Side-chain preferences of a minibinder against a Chryseobacterium barrel protein

The surface this binder covered was a largely hydrophobic stretch of beta strands, with adjoining loops, on an outer membrane protein beta-barrel domain-containing protein from Chryseobacterium. All structures and binding outcomes here were computed predictions, and none was measured experimentally.

Target sequence: MKKYVILFFAFITTVLNAQWNKTAFNIAYRYTGRNVLQAGLEFKANAAREQSLVFGVSMLYTSVLHQDKFLPEANIYYTNIKSQLMGVSVNPYSIEPRIGFSLFNFMYLNTGYAFPIHKEKYFKGITFGVQFNIAPVKNSAFYDRLKLM

Starting binder, a helical design of 84 residues: PSLHEIQADLYLGDADEDELALNLHNGQRGLVQLRAVLDRAEREGLEEAAAVTRASIEFVQEIMPVVFRAYQRVRRESRRRHHQ

Predicted structure:
């Protein structure tokens, strides 16, 4: 059992090393009917310069009835050379399709609709988000989809 | 990576005049939409949303002049080469 944990960690480390120039850290604020903070990683899945398919994993933080909640989220989105974005995210409380656009390669404004999938409907309705994607390496290929530089 | 490094990538890259113009357009579009969100957040008493939105507006306003100067520089260089 412990050897599978070591193999899993080695696999994650290897993937990060091989994809580091296509990886960005993200931080975001979202309003989903409540205030949500987000931190995570996003990975560009393709080599195309003019269109990007990105997937990500993140941790969401929110407060419900004065109790802190930390929730995992997975997302996938598509961007094009006009800086337009569309995608979907899934967390324990919602599925949220989103659209938006990017500013200056690293800042995103988005809106969407959170469809509750839990009996506790903490995330619901029209959403708004401001997200920053920050690449850890200089001249990162993560931003190539926009060809603005 | 710092915001300085991200800003350097934005302003030292090989972006042409049309790409910089798109960034200026999207920056103005972003400010319009952020202002609308701010107005709604203030009307609904959403203090945290309003604070984040206000900080976002301020951040975009700080970057826009740098992008505009880069656009002017590239435009002047393009016209100079065309006239030579």
């Amino acid at each position: 059992m412990k050897k599978y944990v070591i193999l899993f960690f080695a696999f994650i480390t290897t993937v990060l090393n091989a994809q580091w120039n296509k990886t960005a850290f993200n931080i975001a604020y979202r309003y989903t009917g409540r205030n949500v903070l987000q931190a995570g990683l996003e990975f560009k899945a393709n080599a195309a310069r003019e269109q990007s398919l990105v997937f990500g994993v993140s941790m969401l933080y929110t407060s419900v009835l004065h109790q802190d909640k930390f929730l995992p989220e997975a997302n996938i989105y598509y961007t094009n050379i006009k800086s337009q974005l569309m995608g979907v995210s899934v967390n324990p409380y919602s599925i949220e399709p989103r659209i938006g656009f990017s500013l200056f390669n690293f800042m995103y404004l988005n809106t969407g609709y959170a469809f509750p999938i839990h009996k506790e409907k903490y995330f619901k309705g029209i959403t708004f988000g401001v997200q920053f994607n920050i690449a850890p390496v200089k001249n990162s290929a993560f931003y190539d989809r926009l060809k603005l530089m | 990576p710092s915001l300085h490094e991200i800003q350097a990538d934005l302003y030292l890259g090989d972006a042409d005049e049309d790409e910089l113009a798109l960034n200026l357009h999207n920056g103005q579009r972003g400010l319009v939409q952020l202002r609308a969100v701010l107005d709604r957040a203030e009307r609904e008493g959403l203090e945290e949303a309003a604070a984040v939105t206000r900080a976002s507006i301020e951040f975009v306003q700080e970057i826009m002049p740098v992008v505009f100067r880069a656009y002017q520089r590239v435009r002047r260089e393009s016209r100079r080469r065309h006239h030579q």

Each round was compared with the reference, meaning the best design up to that point. Swaps always refer to binder residues.

Round 1 tried Val60Gln in helix 3, which ranked far lower. Valine had sat against the target's Phe104 and Met107, whereas the variant could not be placed reliably. A polar amide was probably costly to bury among those greasy side chains. The start remained the reference.

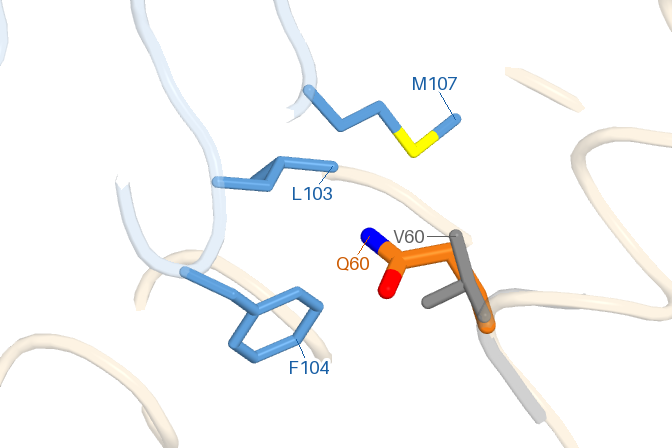
Val60Gln overlaid on the reference pose, with the old side chain gray, the new one orange, and target Leu103, Phe104 and Met107 blue. The close-ups each come from a single predicted structure, whose polar contacts are dashed; the text counts only contacts that most of the models share.

In round 2, Ile63Met in helix 3 gave a better predicted binder and was kept. Isoleucine had touched target Phe104 and Phe106, while methionine touched only Phe104. Elsewhere, binder Leu22 reached target Lys82 and binder Leu34 reached target Phe128. The flexible, unbranched side chain may have let the helices settle more comfortably.

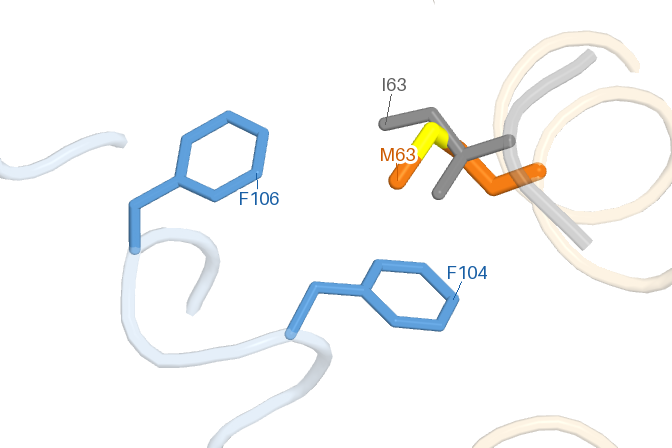
Ile63Met beside target Phe104 and Phe106.

Round 3, Gly27Leu+Val52Arg, was computed to be strongly unfavorable and was dropped. Gly27 in helix 2 had grazed target Leu103, and Val52 in helix 3 had rested on target Tyr29. No dependable pose emerged afterward. Crowding by leucine or a charge on a hydrophobic contact could have been responsible, but the two were not separated.

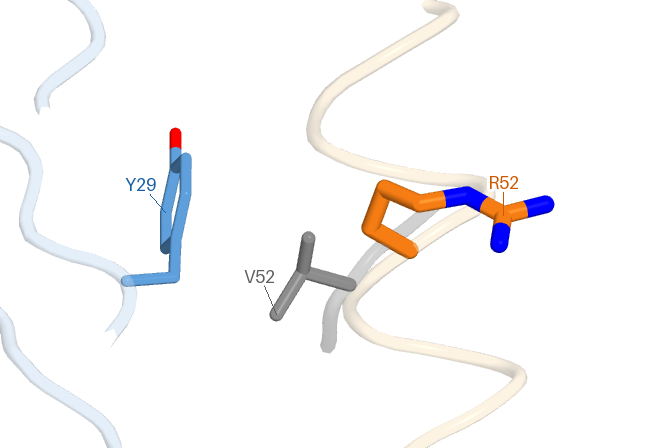
Val52Arg overlaid on the reference pose near target Tyr29.

Round 4 brought Leu10Arg+Gln33Phe, which ranked higher and joined Met63 in the reference. In helix 1, Leu10 had lacked a lasting contact, while arginine hydrogen-bonded to the backbone of target Ala135. In helix 2, Gln33 had only brushed target Phe101, while phenylalanine lay across target Leu109, Thr111 and Phe128. A ring plausibly suited that mostly nonpolar face, though this round alone could not assign the credit.

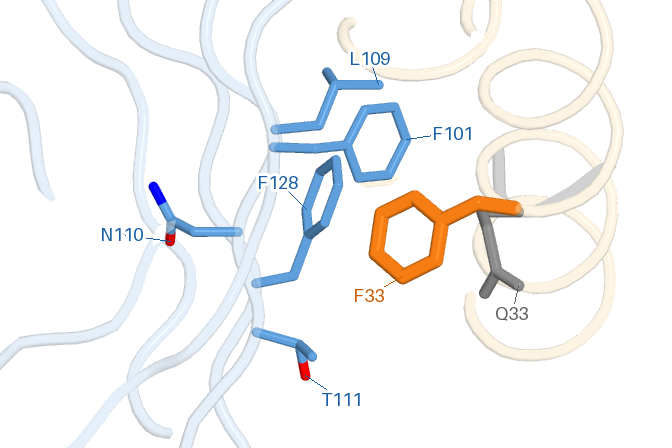
Gln33Phe with target Phe101, Leu109, Thr111 and Phe128.

Asp14Glu+Asp18Tyr, in round 5, ranked about level. Either acid at loop position 14 only skimmed target Asn139. Tyr18 in helix 2 met target Leu146, where aspartate had made no stable contact, but the added packing brought no evident benefit. A tie left the reference unchanged.

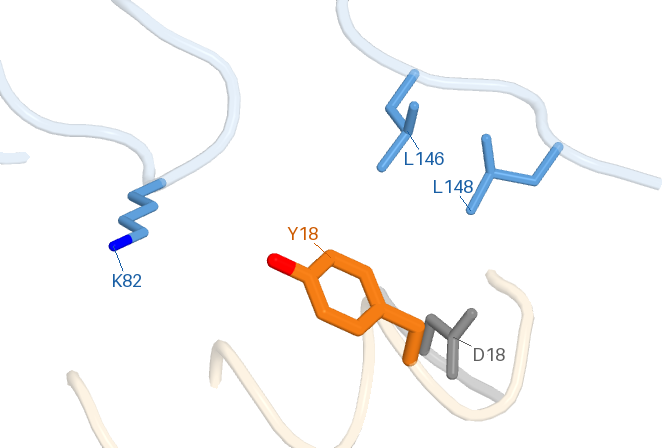
Asp18Tyr near target Lys82, Leu146 and Leu148.

Round 6 tested Leu46Ile+Ala49Thr, computed to be neutral. Loop residue 46 stayed against target Tyr31. Thr49 in helix 3 kept alanine's packing and backbone hydrogen bond with target Tyr29, adding another hydrogen bond to it and contact with target Phe128. The cost of taking a hydroxyl out of water may have offset those gains.

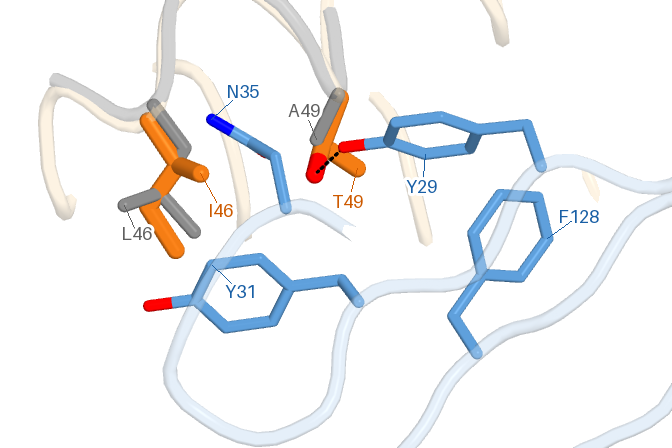
Leu46Ile+Ala49Thr with target Tyr29, Tyr31, Asn35 and Phe128.

In round 7, Arg29Leu+Gln84His made little difference to the ranking. Leucine in helix 2 leaned on target Phe101, which arginine had scarcely reached, and the terminal residue 84 had no regular partner in either form. Covering Phe101 seemed to offer little.

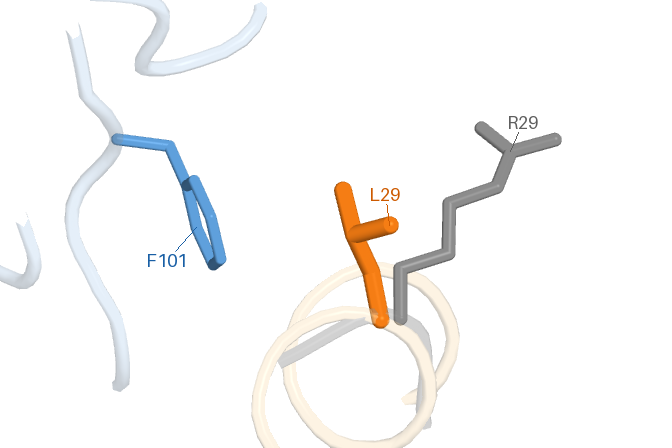
Arg29Leu beside target Phe101.

Round 8, Asp9Asn in helix 1, gave a comparable predicted binder. Removing the charge removed a salt bridge to target Lys138, with nothing in its place. The pair probably contributed little, as is common for salt bridges that compete with water.

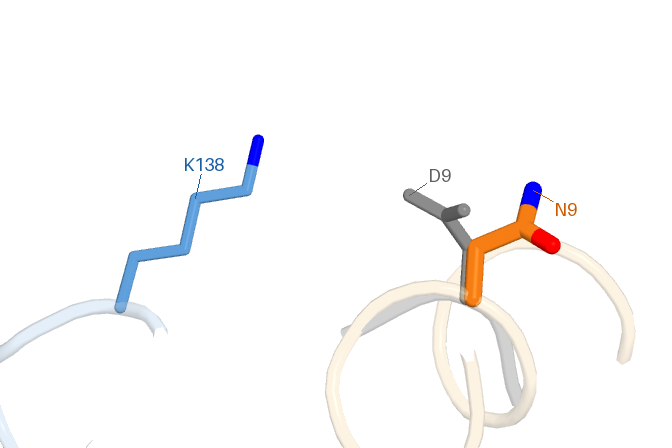
Asp9Asn near target Lys138.

Phe33Trp, in round 9, ranked about the same as the reference. The larger ring kept target Leu109 and Phe128 and exchanged Thr111 for Asn110. Binder Phe59 gained target Phe132, while binder Leu34 lost Phe128. The site appeared to accept either aromatic without rewarding extra size.

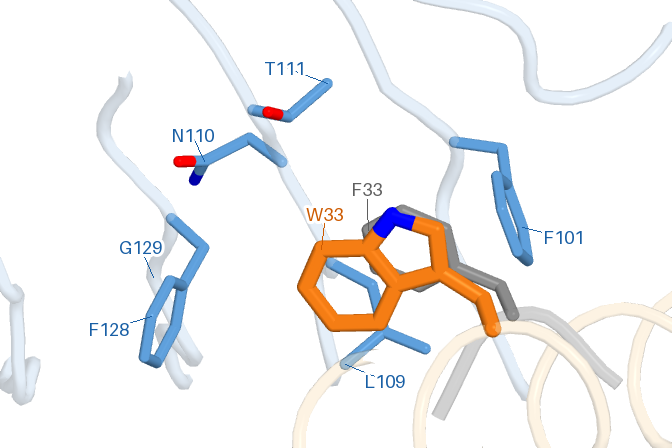
Phe33Trp among target Leu109, Asn110, Thr111 and Phe128.

Round 10 tried Leu22Phe in helix 2, and its computed effect was negligible. The ring retained leucine's contact with target Lys82 and extended to Ser83 and Met149. Binder Asn26 gained hydrogen bonds to target Ser83 and the Ser102 backbone, and binder Glu19 switched from target Asn105 to the Lys147 backbone. These richer contacts did not explain the flat result.

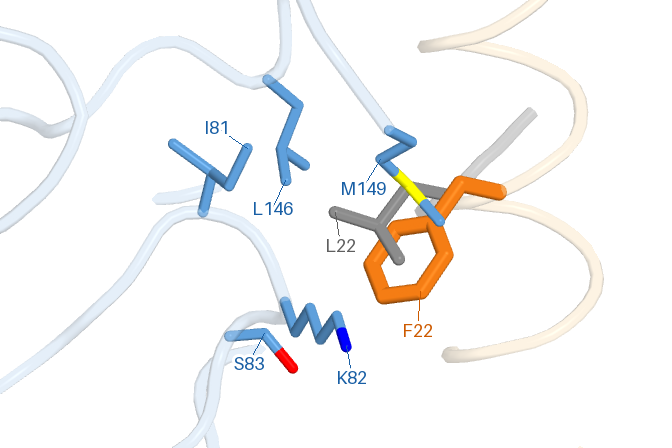
Leu22Phe with target Lys82, Ser83, Leu146 and Met149.

In round 11, Asp9Glu+Asn23Glu ranked alongside the reference. The longer acid at position 9 lost the salt bridge to target Lys138. Glu23 in helix 2 preserved the hydrogen bond to the backbone of target Phe104 but stopped packing against that residue, and binder Glu19 lost its bond to target Asn105. The lost contacts seemed dispensable.

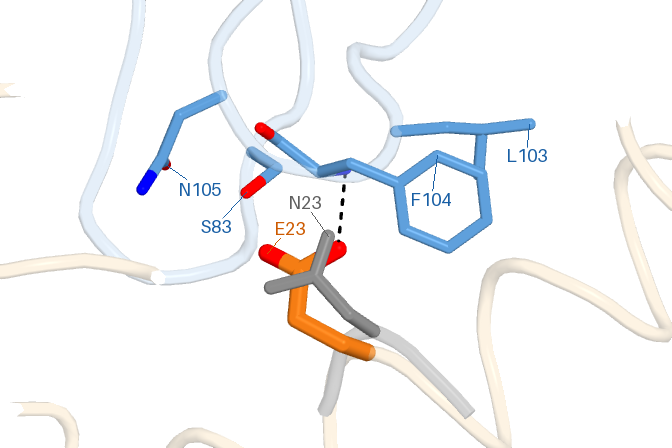
Asn23Glu beside target Leu103, Phe104 and Asn105.

Round 12, Arg10Ile, was computed to be neither favorable nor unfavorable. Isoleucine gave up the hydrogen bond to the backbone of target Ala135 and found no partner, while binder Phe59 picked up target Phe104. Since arginine was replaceable, Phe33 became the likelier source of the round 4 gain.

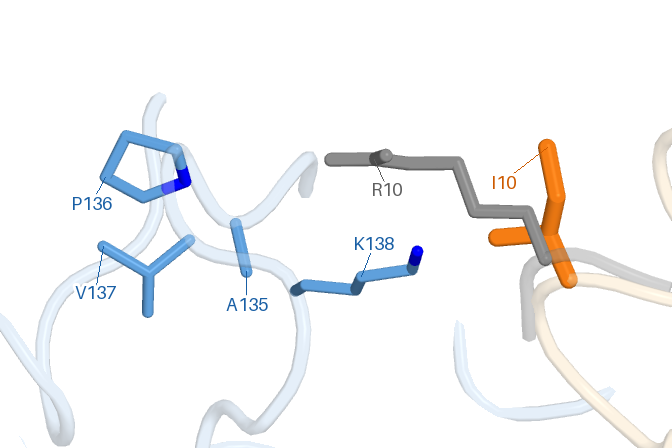
Arg10Ile near target Ala135, Pro136, Val137 and Lys138.

Asp16Ser, in round 13, left the ranking essentially where it was. This loop aspartate had only grazed target Leu148, and serine made no consistent contact. The bond from binder Glu19 to target Asn105 disappeared again without apparent cost.

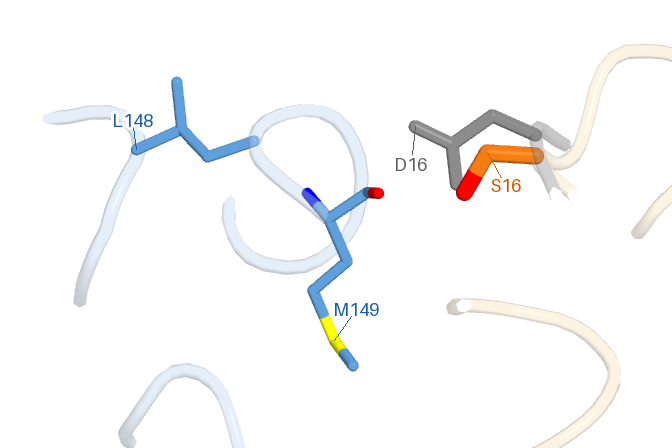
Asp16Ser near target Leu148 and Met149.

Round 14 paired Leu46Met+Glu48Ile and produced a similar predicted binder. Methionine took over leucine's contact with target Tyr31. Ile48 in helix 3 lost glutamate's hydrogen bond to target Asn35 but still touched it and also reached target Tyr29, perhaps an even trade of polar bonding for packing.

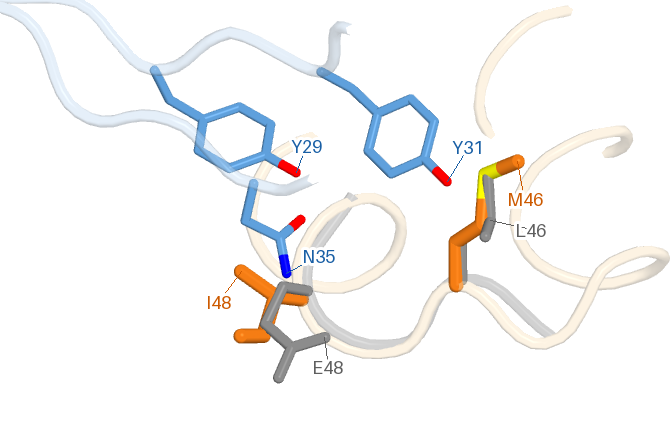
Leu46Met+Glu48Ile with target Tyr29, Tyr31 and Asn35.

In round 15, Met63Lys gave a poorer predicted binder and was discarded. Lysine still lay against target Phe104, but in helix 1 Gln7 lost target Phe106, and Tyr11 lost target Asn105 and Tyr143. New contacts, including a salt bridge from binder Glu19 to target Arg145, did not compensate. A charge beside the aromatic patch may have unsettled helix 1.

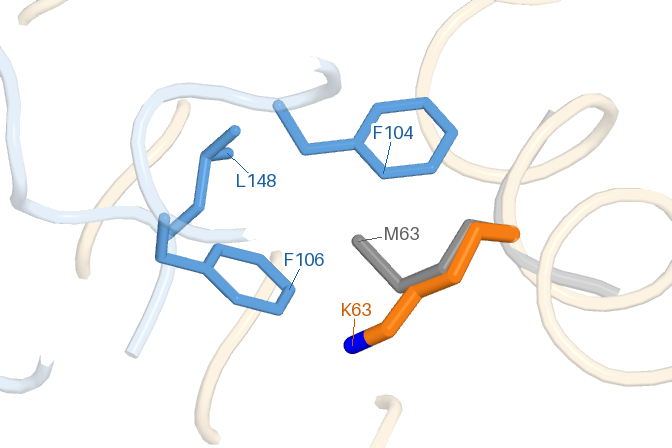
Met63Lys beside target Phe104, Phe106 and Leu148.

Round 16, Gln7Leu in helix 1, was computed to be favorable and entered the reference. Both side chains contacted target Phe106, and binder Met63 now reached that ring too. Leucine probably gave it a better nonpolar cover than the amide had.

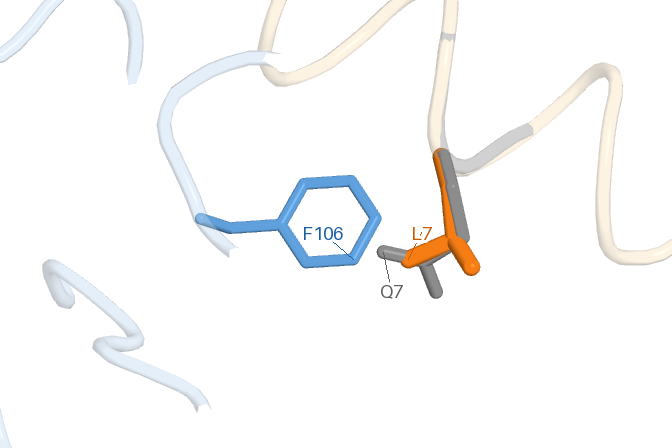
Gln7Leu beside target Phe106.

Arg10Phe+Tyr11Phe, in round 17, ranked about level. Phe10 rested on target Lys138, replacing arginine's hydrogen bonds to the backbone of target Ala135 and Pro136. Phe11 kept tyrosine's contacts with target Asn105, Phe106 and Tyr143 and added Ile134, suggesting the hydroxyl was unnecessary. Other shifts, including salt bridges from binder Asp14 and Glu19 to target Arg145, yielded no net gain.

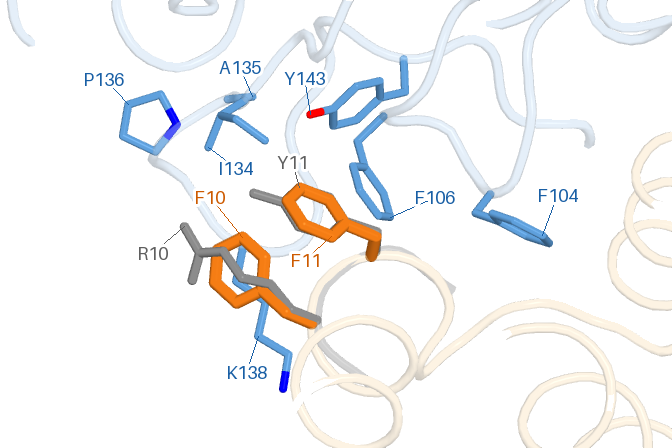
Arg10Phe+Tyr11Phe with target Phe106, Ile134, Lys138 and Tyr143.

The best design overall was the round 16 variant, Gln7Leu+Leu10Arg+Gln33Phe+Ile63Met. It ranked far higher than the start and had a confidently predicted interface.

Its sequence: PSLHEILADRYLGDADEDELALNLHNGQRGLVFLRAVLDRAEREGLEEAAAVTRASIEFVQEMMPVVFRAYQRVRRESRRRHHQ

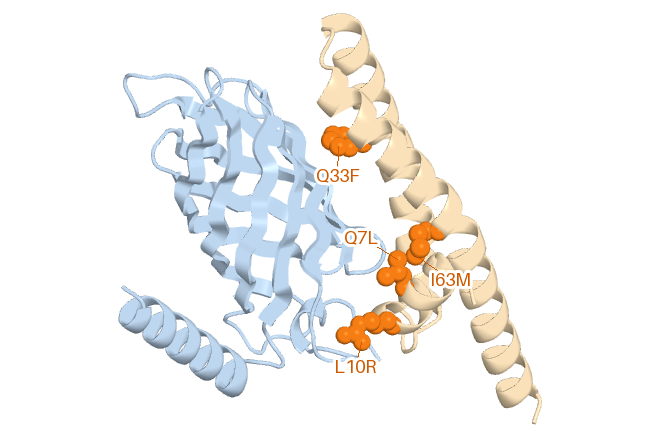
The whole complex, with the target pale blue, the binder pale orange, and side chains differing from the start as orange spheres.

The predictions favored nonpolar cover for the target's Phe104, Phe106 and Met107, supplied by binder Leu7, Val60 and Met63, with Tyr11, Phe59, Met64 and Val67 around them. They also favored an aromatic at binder position 33, flanked by Leu34 and Val37, over target Leu109 and Phe128. At target Tyr29 and Tyr31, they accepted a small residue at binder position 49, valine at 52, and leucine, isoleucine or methionine at 46.

The things to avoid were a polar amide at 60, a positive charge at 63, and the combination of bulk at 27 with charge at 52. Peripheral hydrogen bonds and salt bridges came and went with little predicted effect, and extra packing at the edges earned no clear advantage.